The starting design is a 68-residue helical minibinder, modelled against a bacterial PD(D/E)XK endonuclease domain-containing protein. It lays its first helix along a target strand, while its second and third helices meet the loop that follows.

Target sequence: MEGFANEHIVVGLLMKKYQNVSLVDLPLLPYDIIIVFKENDKENIIRAQVKSAKDSIKFVGGTRGGVDREYKSGVKEYTQSTSTSDIVIGLRAIGKDSFEMYFVPTILIEKLNQKSISLNRIVKLKDNYPVLENCKDKKYILAKCTEYGIIS

Starting design: QSLRDRYVVNRLEAYRIVFKQSPSLADNRAARRRLRRLKRYPPQNPELRRRFRRILREIEEQIRRGQQ

Predicted structure:
């Protein structure tokens, strides 16, 4: 499945920069990847969902319903939020073996209150590792996204 | 090899974090299956192997606590 391959690609790319990156690979979790940053005595844990990015990134995901076994088409739609993950990572293929990553914090997704965003609106989030590293810092994220013109 | 060792330790760390959050029954069962596979291929590097064992003990304690 392409989504599973994309998750592995993102893990591989992040492992080139960070020491503690792992695929989670569990059936009902609304995130795919855990990234751990350690500074001194503090541990900052980032939960990331991977999405394909072509012209846009969709914030809508699979299901909330694992408890009811009678779901035949069983998947209920949800929008990514701070309760499901800390960041959405959009993976864009730009060549045969070349990729870009867009780092979209769920704090921003909640502020946008929309189901997707066009890549041309978030060029400043492309490979923006400080945004990834600070994705749970609301003041930082809202200030940067205002500066970048993504929100007003 | 050393990338493989790091990958294995990182997977354990992820499951340590997951088990602290009392995963659903389905996620718990899946994580335990994956842990069994990871145990078959412990790190070869001695320092990483010690860390692996420490994290694994922590996971097992977390699992016991979640059964209260």
């Amino acid at each position: 499945m392409e989504g599973f391959a994309n998750e592995h690609i993102v893990v591989g790319l992040l492992m080139k920069k960070y020491q503690n990156v792992s695929l989670v690979d569990l059936p009902l979790l609304p995130y795919d990847i855990i990234i751990v940053f350690k500074e001194n005595d503090k541990e900052n844990i980032i939960r990331a969902q991977v999405k394909s990015a072509k012209d846009s990134i969709k914030f809508v995901g699979g299901t909330r319903g694992g408890v009811d076994r009678e779901y035949k088409s069983g998947v209920k739609e949800y929008t990514q939020s701070t309760s499901t993950s800390d960041i959405v990572i959009g993976l864009r293929a730009i060549g045969k073996d070349s990729f870009e990553m867009y780092f979209v914090p769920t704090i921003l997704i909640e502020k946008l209150n929309q189901k997707s965003i066009s890549l041309n609106r978030i060029v400043k989030l492309k490979d923006n590792y400080p945004v990834l590293e600070n994705c749970k810092d609301k003041k930082y994220i809202l200030a940067k996204c205002t500066e970048y013109g993504i929100i007003s | 090899q050393s990338l493989r060792d790091r990958y294995v330790v990182n997977r354990l760390e992820a499951y340590r974090i997951v088990f602290k959050q009392s995963p659903s029954l389905a996620d718990n069962r899946a994580a335990r299956r994956r842990l069994r596979r990871l145990k078959r291929y412990p790190p070869q590097n001695p320092e990483l192997r010690r860390r692996f064992r420490r994290i694994l003990r922590e996971i097992e304690e977390q699992i016991r606590r979640g059964q209260q």

On helix 1, the binder's R6, N10, R11 and Y15 hydrogen bond to the target backbone, and its A14, I17 and V18 cover a hydrophobic patch formed by target L26, L29, I34 and I45. Binder R16 pairs with target E43. From helices 2 and 3, binder A26, D27, A30, A31 and R34 line the target loop running from D25 to L28.

All the structures and effects described here are computed predictions, and none has been checked in an experiment. Every substitution is in the binder, and each variant is built on and compared with the running best, which at first is the starting design.

A30R/R51K is predicted to weaken binding. On helix 3, R30 still rests against target P27 as the alanine did, and on helix 4, K51 keeps a positive charge near target K38, so any repulsion there remains. Elsewhere, binder R6 loses its hydrogen bond to the backbone of target M15, and binder A26 and D27 give up contacts with the target loop. A bulky arginine may unsettle that region, but the two substitutions cannot be separated.

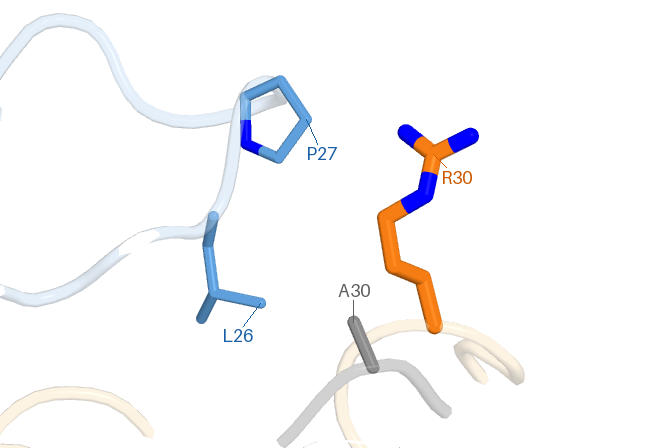
A30R beside target L26 and P27, with the old side chain in gray, the new one in orange and target residues in blue. The close-ups each come from a single predicted structure, whose polar contacts are dashed; a bond that most other predictions lack is treated as absent in the text.

R6W/V18L gives a large predicted loss, and the model cannot place the binder with confidence. In the running best, R6 hydrogen bonds to target M15 and Q19, while V18 sits against target L26 and L29. Tryptophan lacks arginine's set of hydrogen-bond donors, and leucine may crowd a space that suits valine. Either could be responsible.

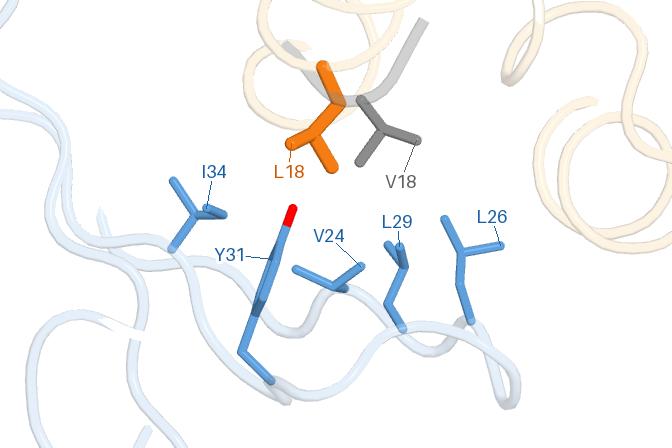
V18L among target V24, L26, L29, Y31 and I34.

E13S is expected to hurt, and it also leaves the binder's placement uncertain. E13, on helix 1, lies close to target E43, so removing its negative charge might have looked like a way to relieve repulsion. That contact does not explain the result, though serine's weaker preference for helices could play a part.

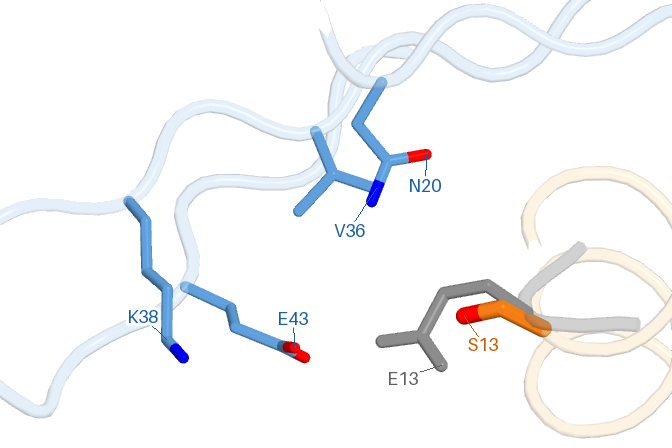
E13S with target N20, V36, K38 and E43.

Y7I/S22Q is predicted to strengthen binding. I7 keeps the tyrosine's contact with target M15 using a smaller, purely hydrophobic side chain. In the loop after helix 1, Q22 just grazes target L29, where serine had no consistent contact. Binder A31 and R34 pick up contacts with target P27 and L26, respectively, while binder R6 lets go of target Q19 and binder Y15 loses its hydrogen bond to the target V24 backbone. Neither substitution can take the credit alone, and both carry forward in the new running best.

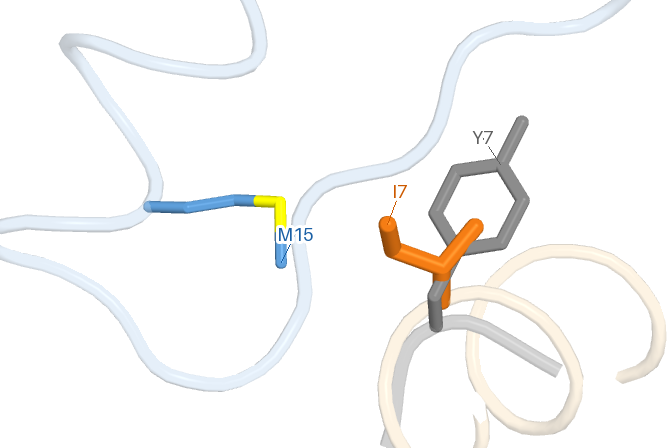
Y7I next to target M15.

With N10K there is a large predicted loss, and no reliable binding arrangement emerges. N10, in the middle of helix 1, hydrogen bonds to the backbone of target Q19 and V21 and lies against target N20. A short amide can both donate and accept hydrogen bonds, which suits an exposed strand edge. Lysine is longer and can only donate, so it probably cannot reproduce that fit.

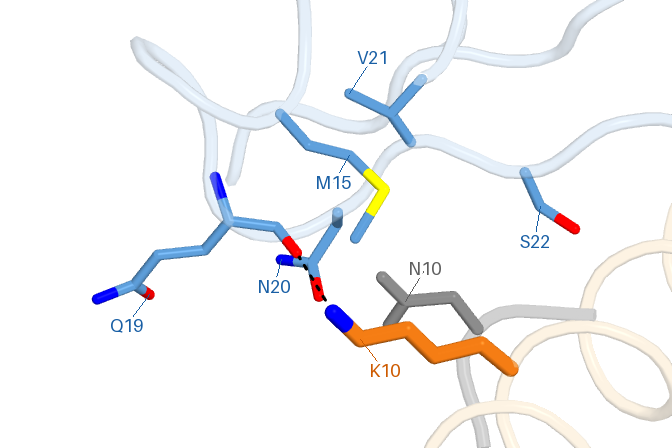
N10K beside target Q19, N20, V21 and S22.

A14R is predicted to diminish binding sharply, again without a dependable placement. The methyl group of A14 points from helix 1 onto target I34. Arginine brings both bulk and charge to this hydrophobic spot, and the likely problem is that it has too little room.

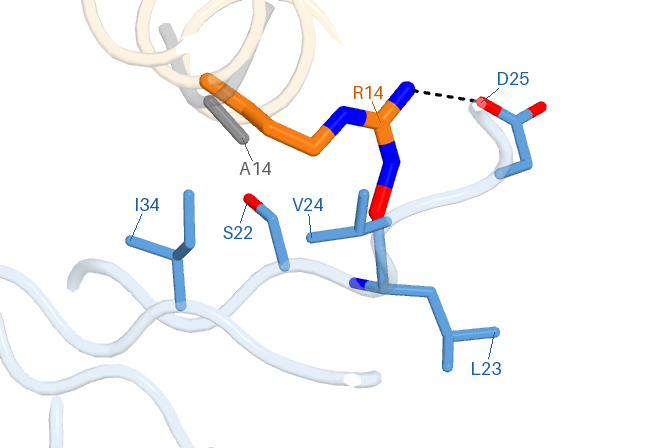
A14R with target S22, L23, V24, D25 and I34.

R6Y comes out as a predicted loss. In the running best, R6 donates hydrogen bonds to the backbone of target M15 and Y18, whereas Y6 makes no lasting contact with the target. The neighbouring binder residue I7 also loses touch with target M15. Arginine's reach and guanidinium group seem to help hold down this end of helix 1.

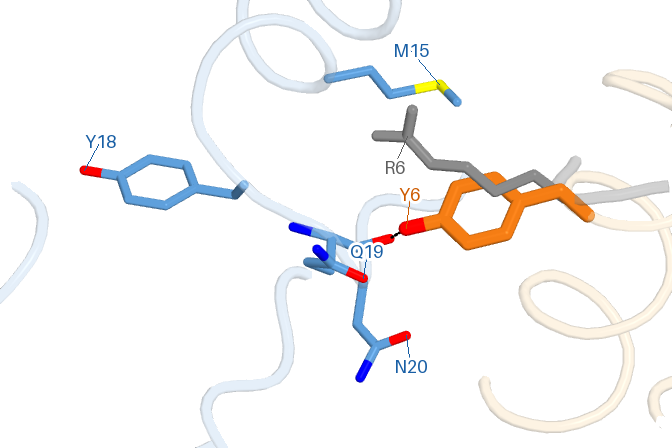
R6Y near target M15, Y18, Q19 and N20.

R6L/Y15D is expected to hurt a great deal, and the model no longer settles on a way to dock the binder. Leucine's side chain cannot make the hydrogen bonds that R6 offers to the target backbone. Aspartate replaces a ring that covers target L26 with a small charged group. Both are plausible liabilities, and this variant does not show how the loss divides between them.

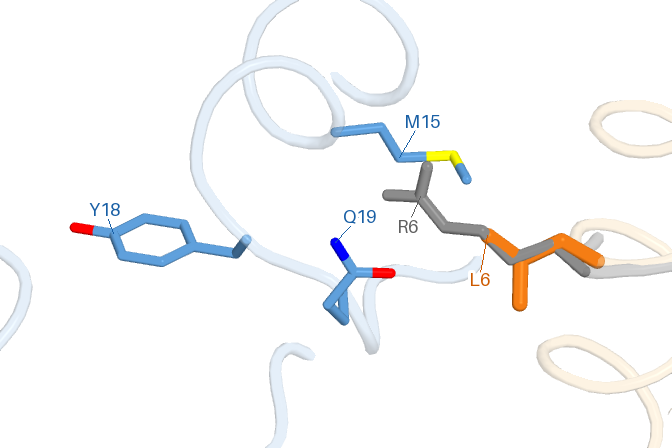
R6L beside target M15, Y18 and Q19.

For A14H/R34K, the result is a large predicted loss with an uncertain docking position. Histidine puts a ring where the alanine meets target I34. On helix 3, lysine keeps the charge of R34, which lies along target D25 and L26, but lacks its flat guanidinium group. Crowding at position 14 would agree with A14R, although R34K may contribute too.

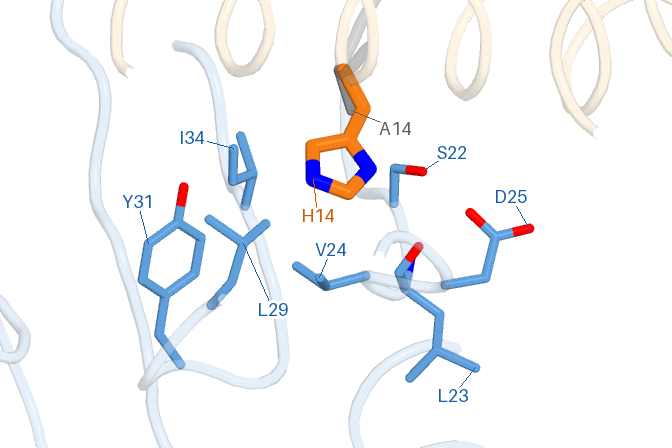
A14H with target S22, V24, L29, Y31 and I34.

A14N/R34H is predicted to weaken binding greatly, and this complex is also too uncertain to read contacts from. Even asparagine is larger than alanine, and it brings a polar amide toward target I34. Histidine at binder position 34 is shorter than arginine and mostly uncharged, probably a poorer partner for target D25. Again, the two effects are entangled.

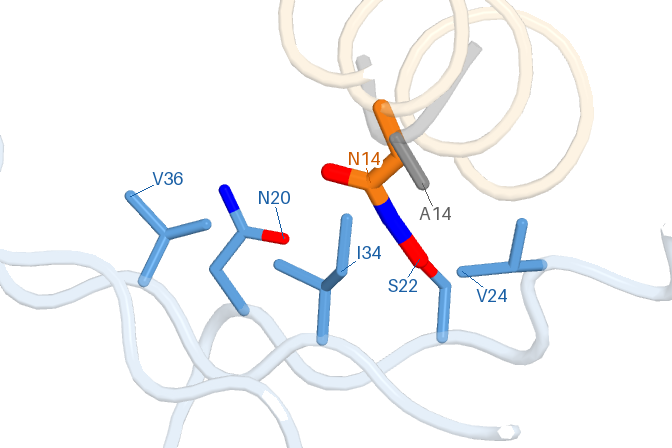
A14N with target N20, S22, V24, I34 and V36.

A31D produces a large predicted loss. A31, on helix 3, touches target P27, while the aspartate sits against target L26 instead. New contacts appear, with binder R6 reaching the target Q19 backbone and binder F19 and L25 meeting target L26 and L28, respectively. The cost of pressing a carboxylate against a hydrophobic side chain, away from water, probably outweighs them.

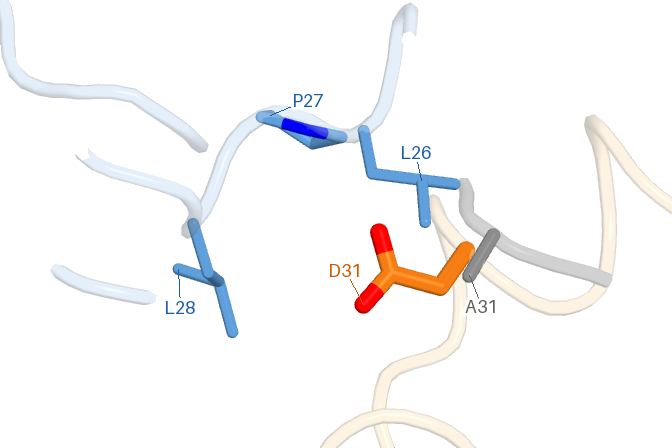
A31D against target L26, P27 and L28.

Q22N leaves predicted binding essentially unchanged. Glutamine in this binder loop only skims target L29, and the shorter asparagine brushes target L29 and Y31 just as lightly. Binder R6 gains a hydrogen bond to the target Q19 backbone and binder F19 meets target L26, without a net benefit. Either amide seems acceptable at this peripheral position, and the running best keeps Q22.

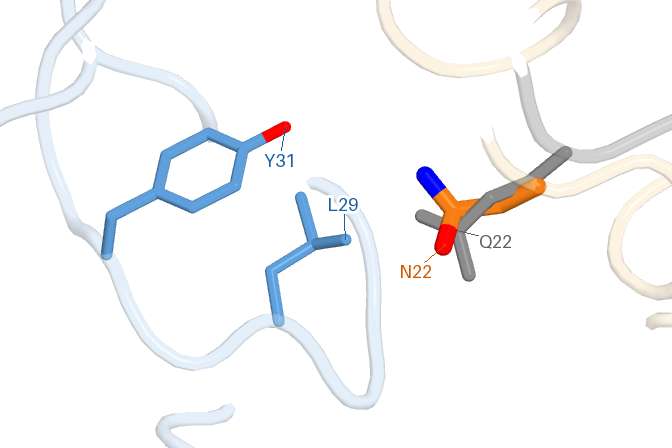
Q22N near target L29 and Y31.

A30T is predicted to boost binding. In the running best, A30 hardly reaches target P27, but threonine makes proper contact with the proline ring. A modest increase in size appears to close that gap, without the length and charge of the arginine tried earlier. Binder R11 shifts its hydrogen bonding with target S22 and comes to lie against target D25, and binder L25 meets target L26 as binder R34 leaves it. T30 joins the running best.

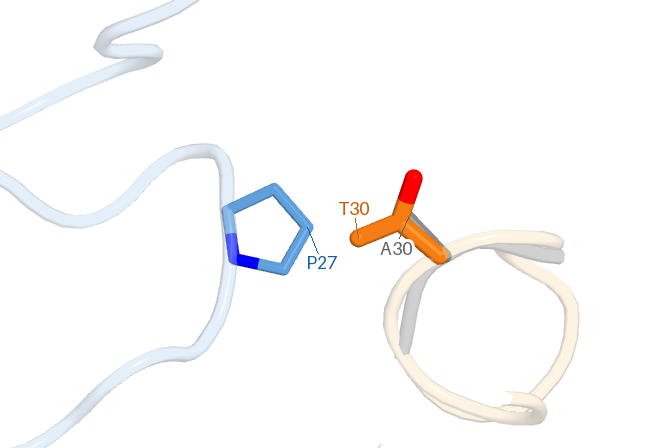
A30T next to target P27.

L25M gives a predicted gain. On helix 2, the leucine touches only target L26, whereas methionine extends across target L26, P27 and L29. Its flexible, unbranched side chain probably follows the hydrophobic surface of this loop more closely than a branched one can. M25 is carried forward along with I7, Q22 and T30.

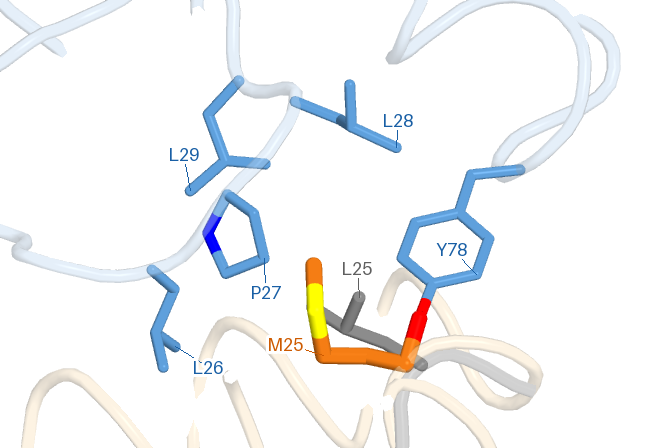
L25M with target L26, P27, L28, L29 and Y78.

N10R is predicted to diminish binding severely. Arginine keeps a hydrogen bond to the backbone of target Q19, but loses the asparagine's bond to target V21 and its contact with target N20. Along the same helix, binder R6 and R11 lose hydrogen bonds to the backbone of target Q19 and L23, and binder I7 leaves target M15. Together with N10K, this suggests that a long, positively charged side chain here disturbs the seating of helix 1.

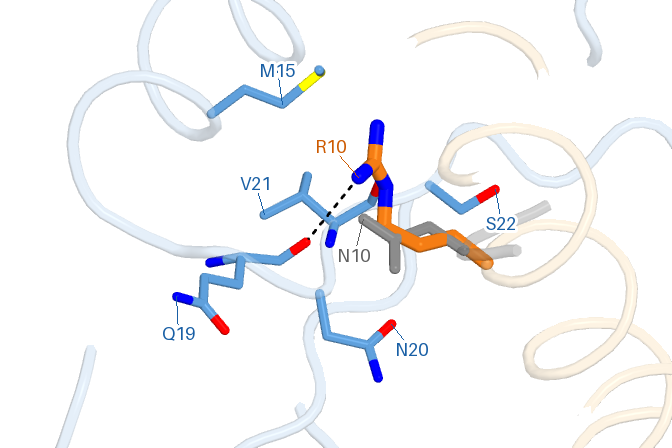
N10R beside target M15, Q19, N20, V21 and S22.

A14F brings a large predicted loss. Phenylalanine touches target V24, L26 and L29 in addition to the alanine's partner, I34, and binder N10 gains a contact with target V21. However, binder R11 loses its hydrogen bond to the target L23 backbone, and binder M25 comes away from target P27. The ring probably acts as a wedge, making contacts of its own while displacing others. Since a hydrophobic replacement fares badly just as the polar ones do, size looks like the common problem.

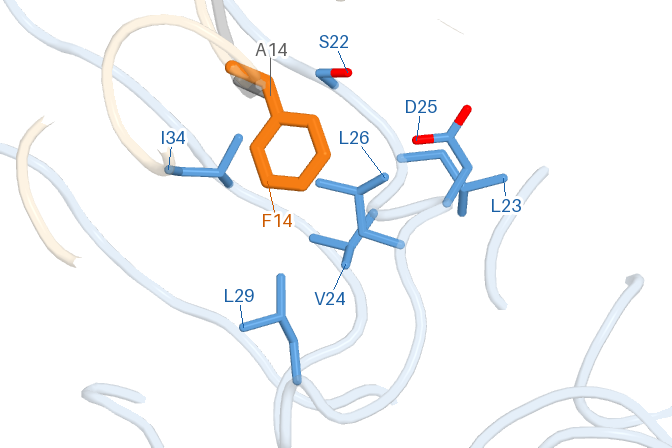
A14F among target V24, L26, L29 and I34.

I7M/A14F is expected to hurt substantially. M7 touches target M15 as isoleucine does, and F14 again spreads over target V24, L26, L29 and I34. Binder L3 and I17 gain contacts with target M15 and V36, respectively, but binder R16 moves near the like-charged target K38. Binder R6 and R11 lose hydrogen bonds to the target backbone, and binder Y15 leaves target D25. A14F alone already gives a large predicted loss, so this says little about I7M except that it does not rescue the phenylalanine.

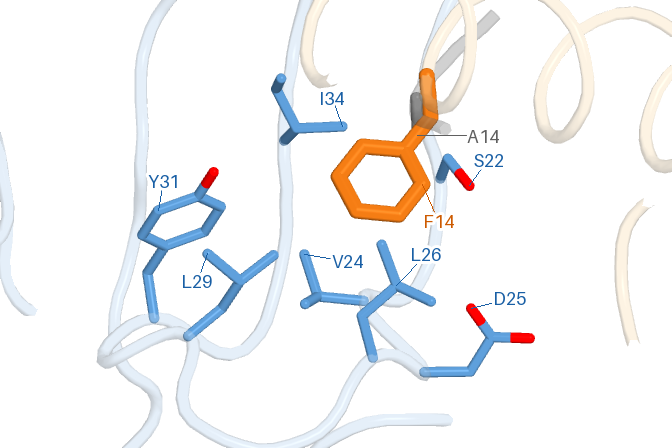
A14F, in the I7M/A14F variant, with target V24, L26, L29, Y31 and I34.

The best design overall is Y7I/S22Q/L25M/A30T, which has a confidently modelled interface and a large predicted gain over the starting design.

Final design: QSLRDRIVVNRLEAYRIVFKQQPSMADNRTARRRLRRLKRYPPQNPELRRRFRRILREIEEQIRRGQQ

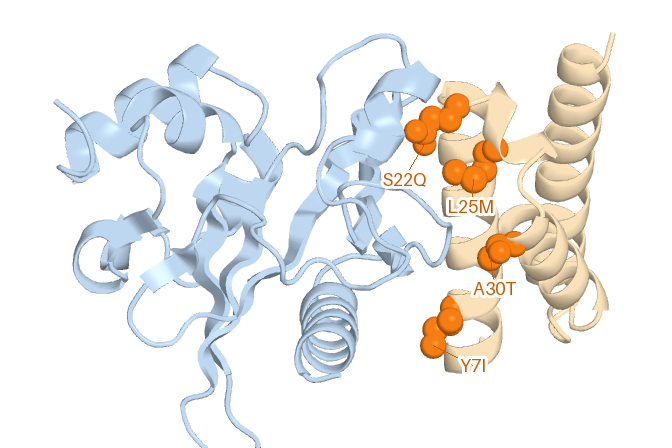
The whole final complex, with the target in pale blue, the binder in pale orange and the side chains that differ from the start as orange spheres.

For this target, the predictions favor a helix that lies close to the strand and satisfies its exposed backbone. That means arginine at binder position 6 for target M15, Y18 and Q19, and a short asparagine at position 10 for target Q19 and V21. Position 14 does best as alanine over target I34, with binder I17 and V18 covering the surrounding hydrophobic patch. Binder R11, Y15 and R34 gather around target D25, and binder R16 pairs with target E43, though none of these four is varied alone. Binder E13 is worth keeping despite its nearness to target E43, and in the final model it forms a salt bridge with target K38.

Against the target's L26 to L29 loop, the predictions favor flexible methionine at binder position 25, compact threonine at 30 and alanine at 31. Isoleucine at 7 suits target M15, although its predicted benefit is seen only together with Q22, and position 22 accepts either amide. The changes they disfavor are anything larger than alanine at 14, long basic residues at 10, an acid at 31 and giving up the arginine at 6, even when the replacement adds contacts elsewhere.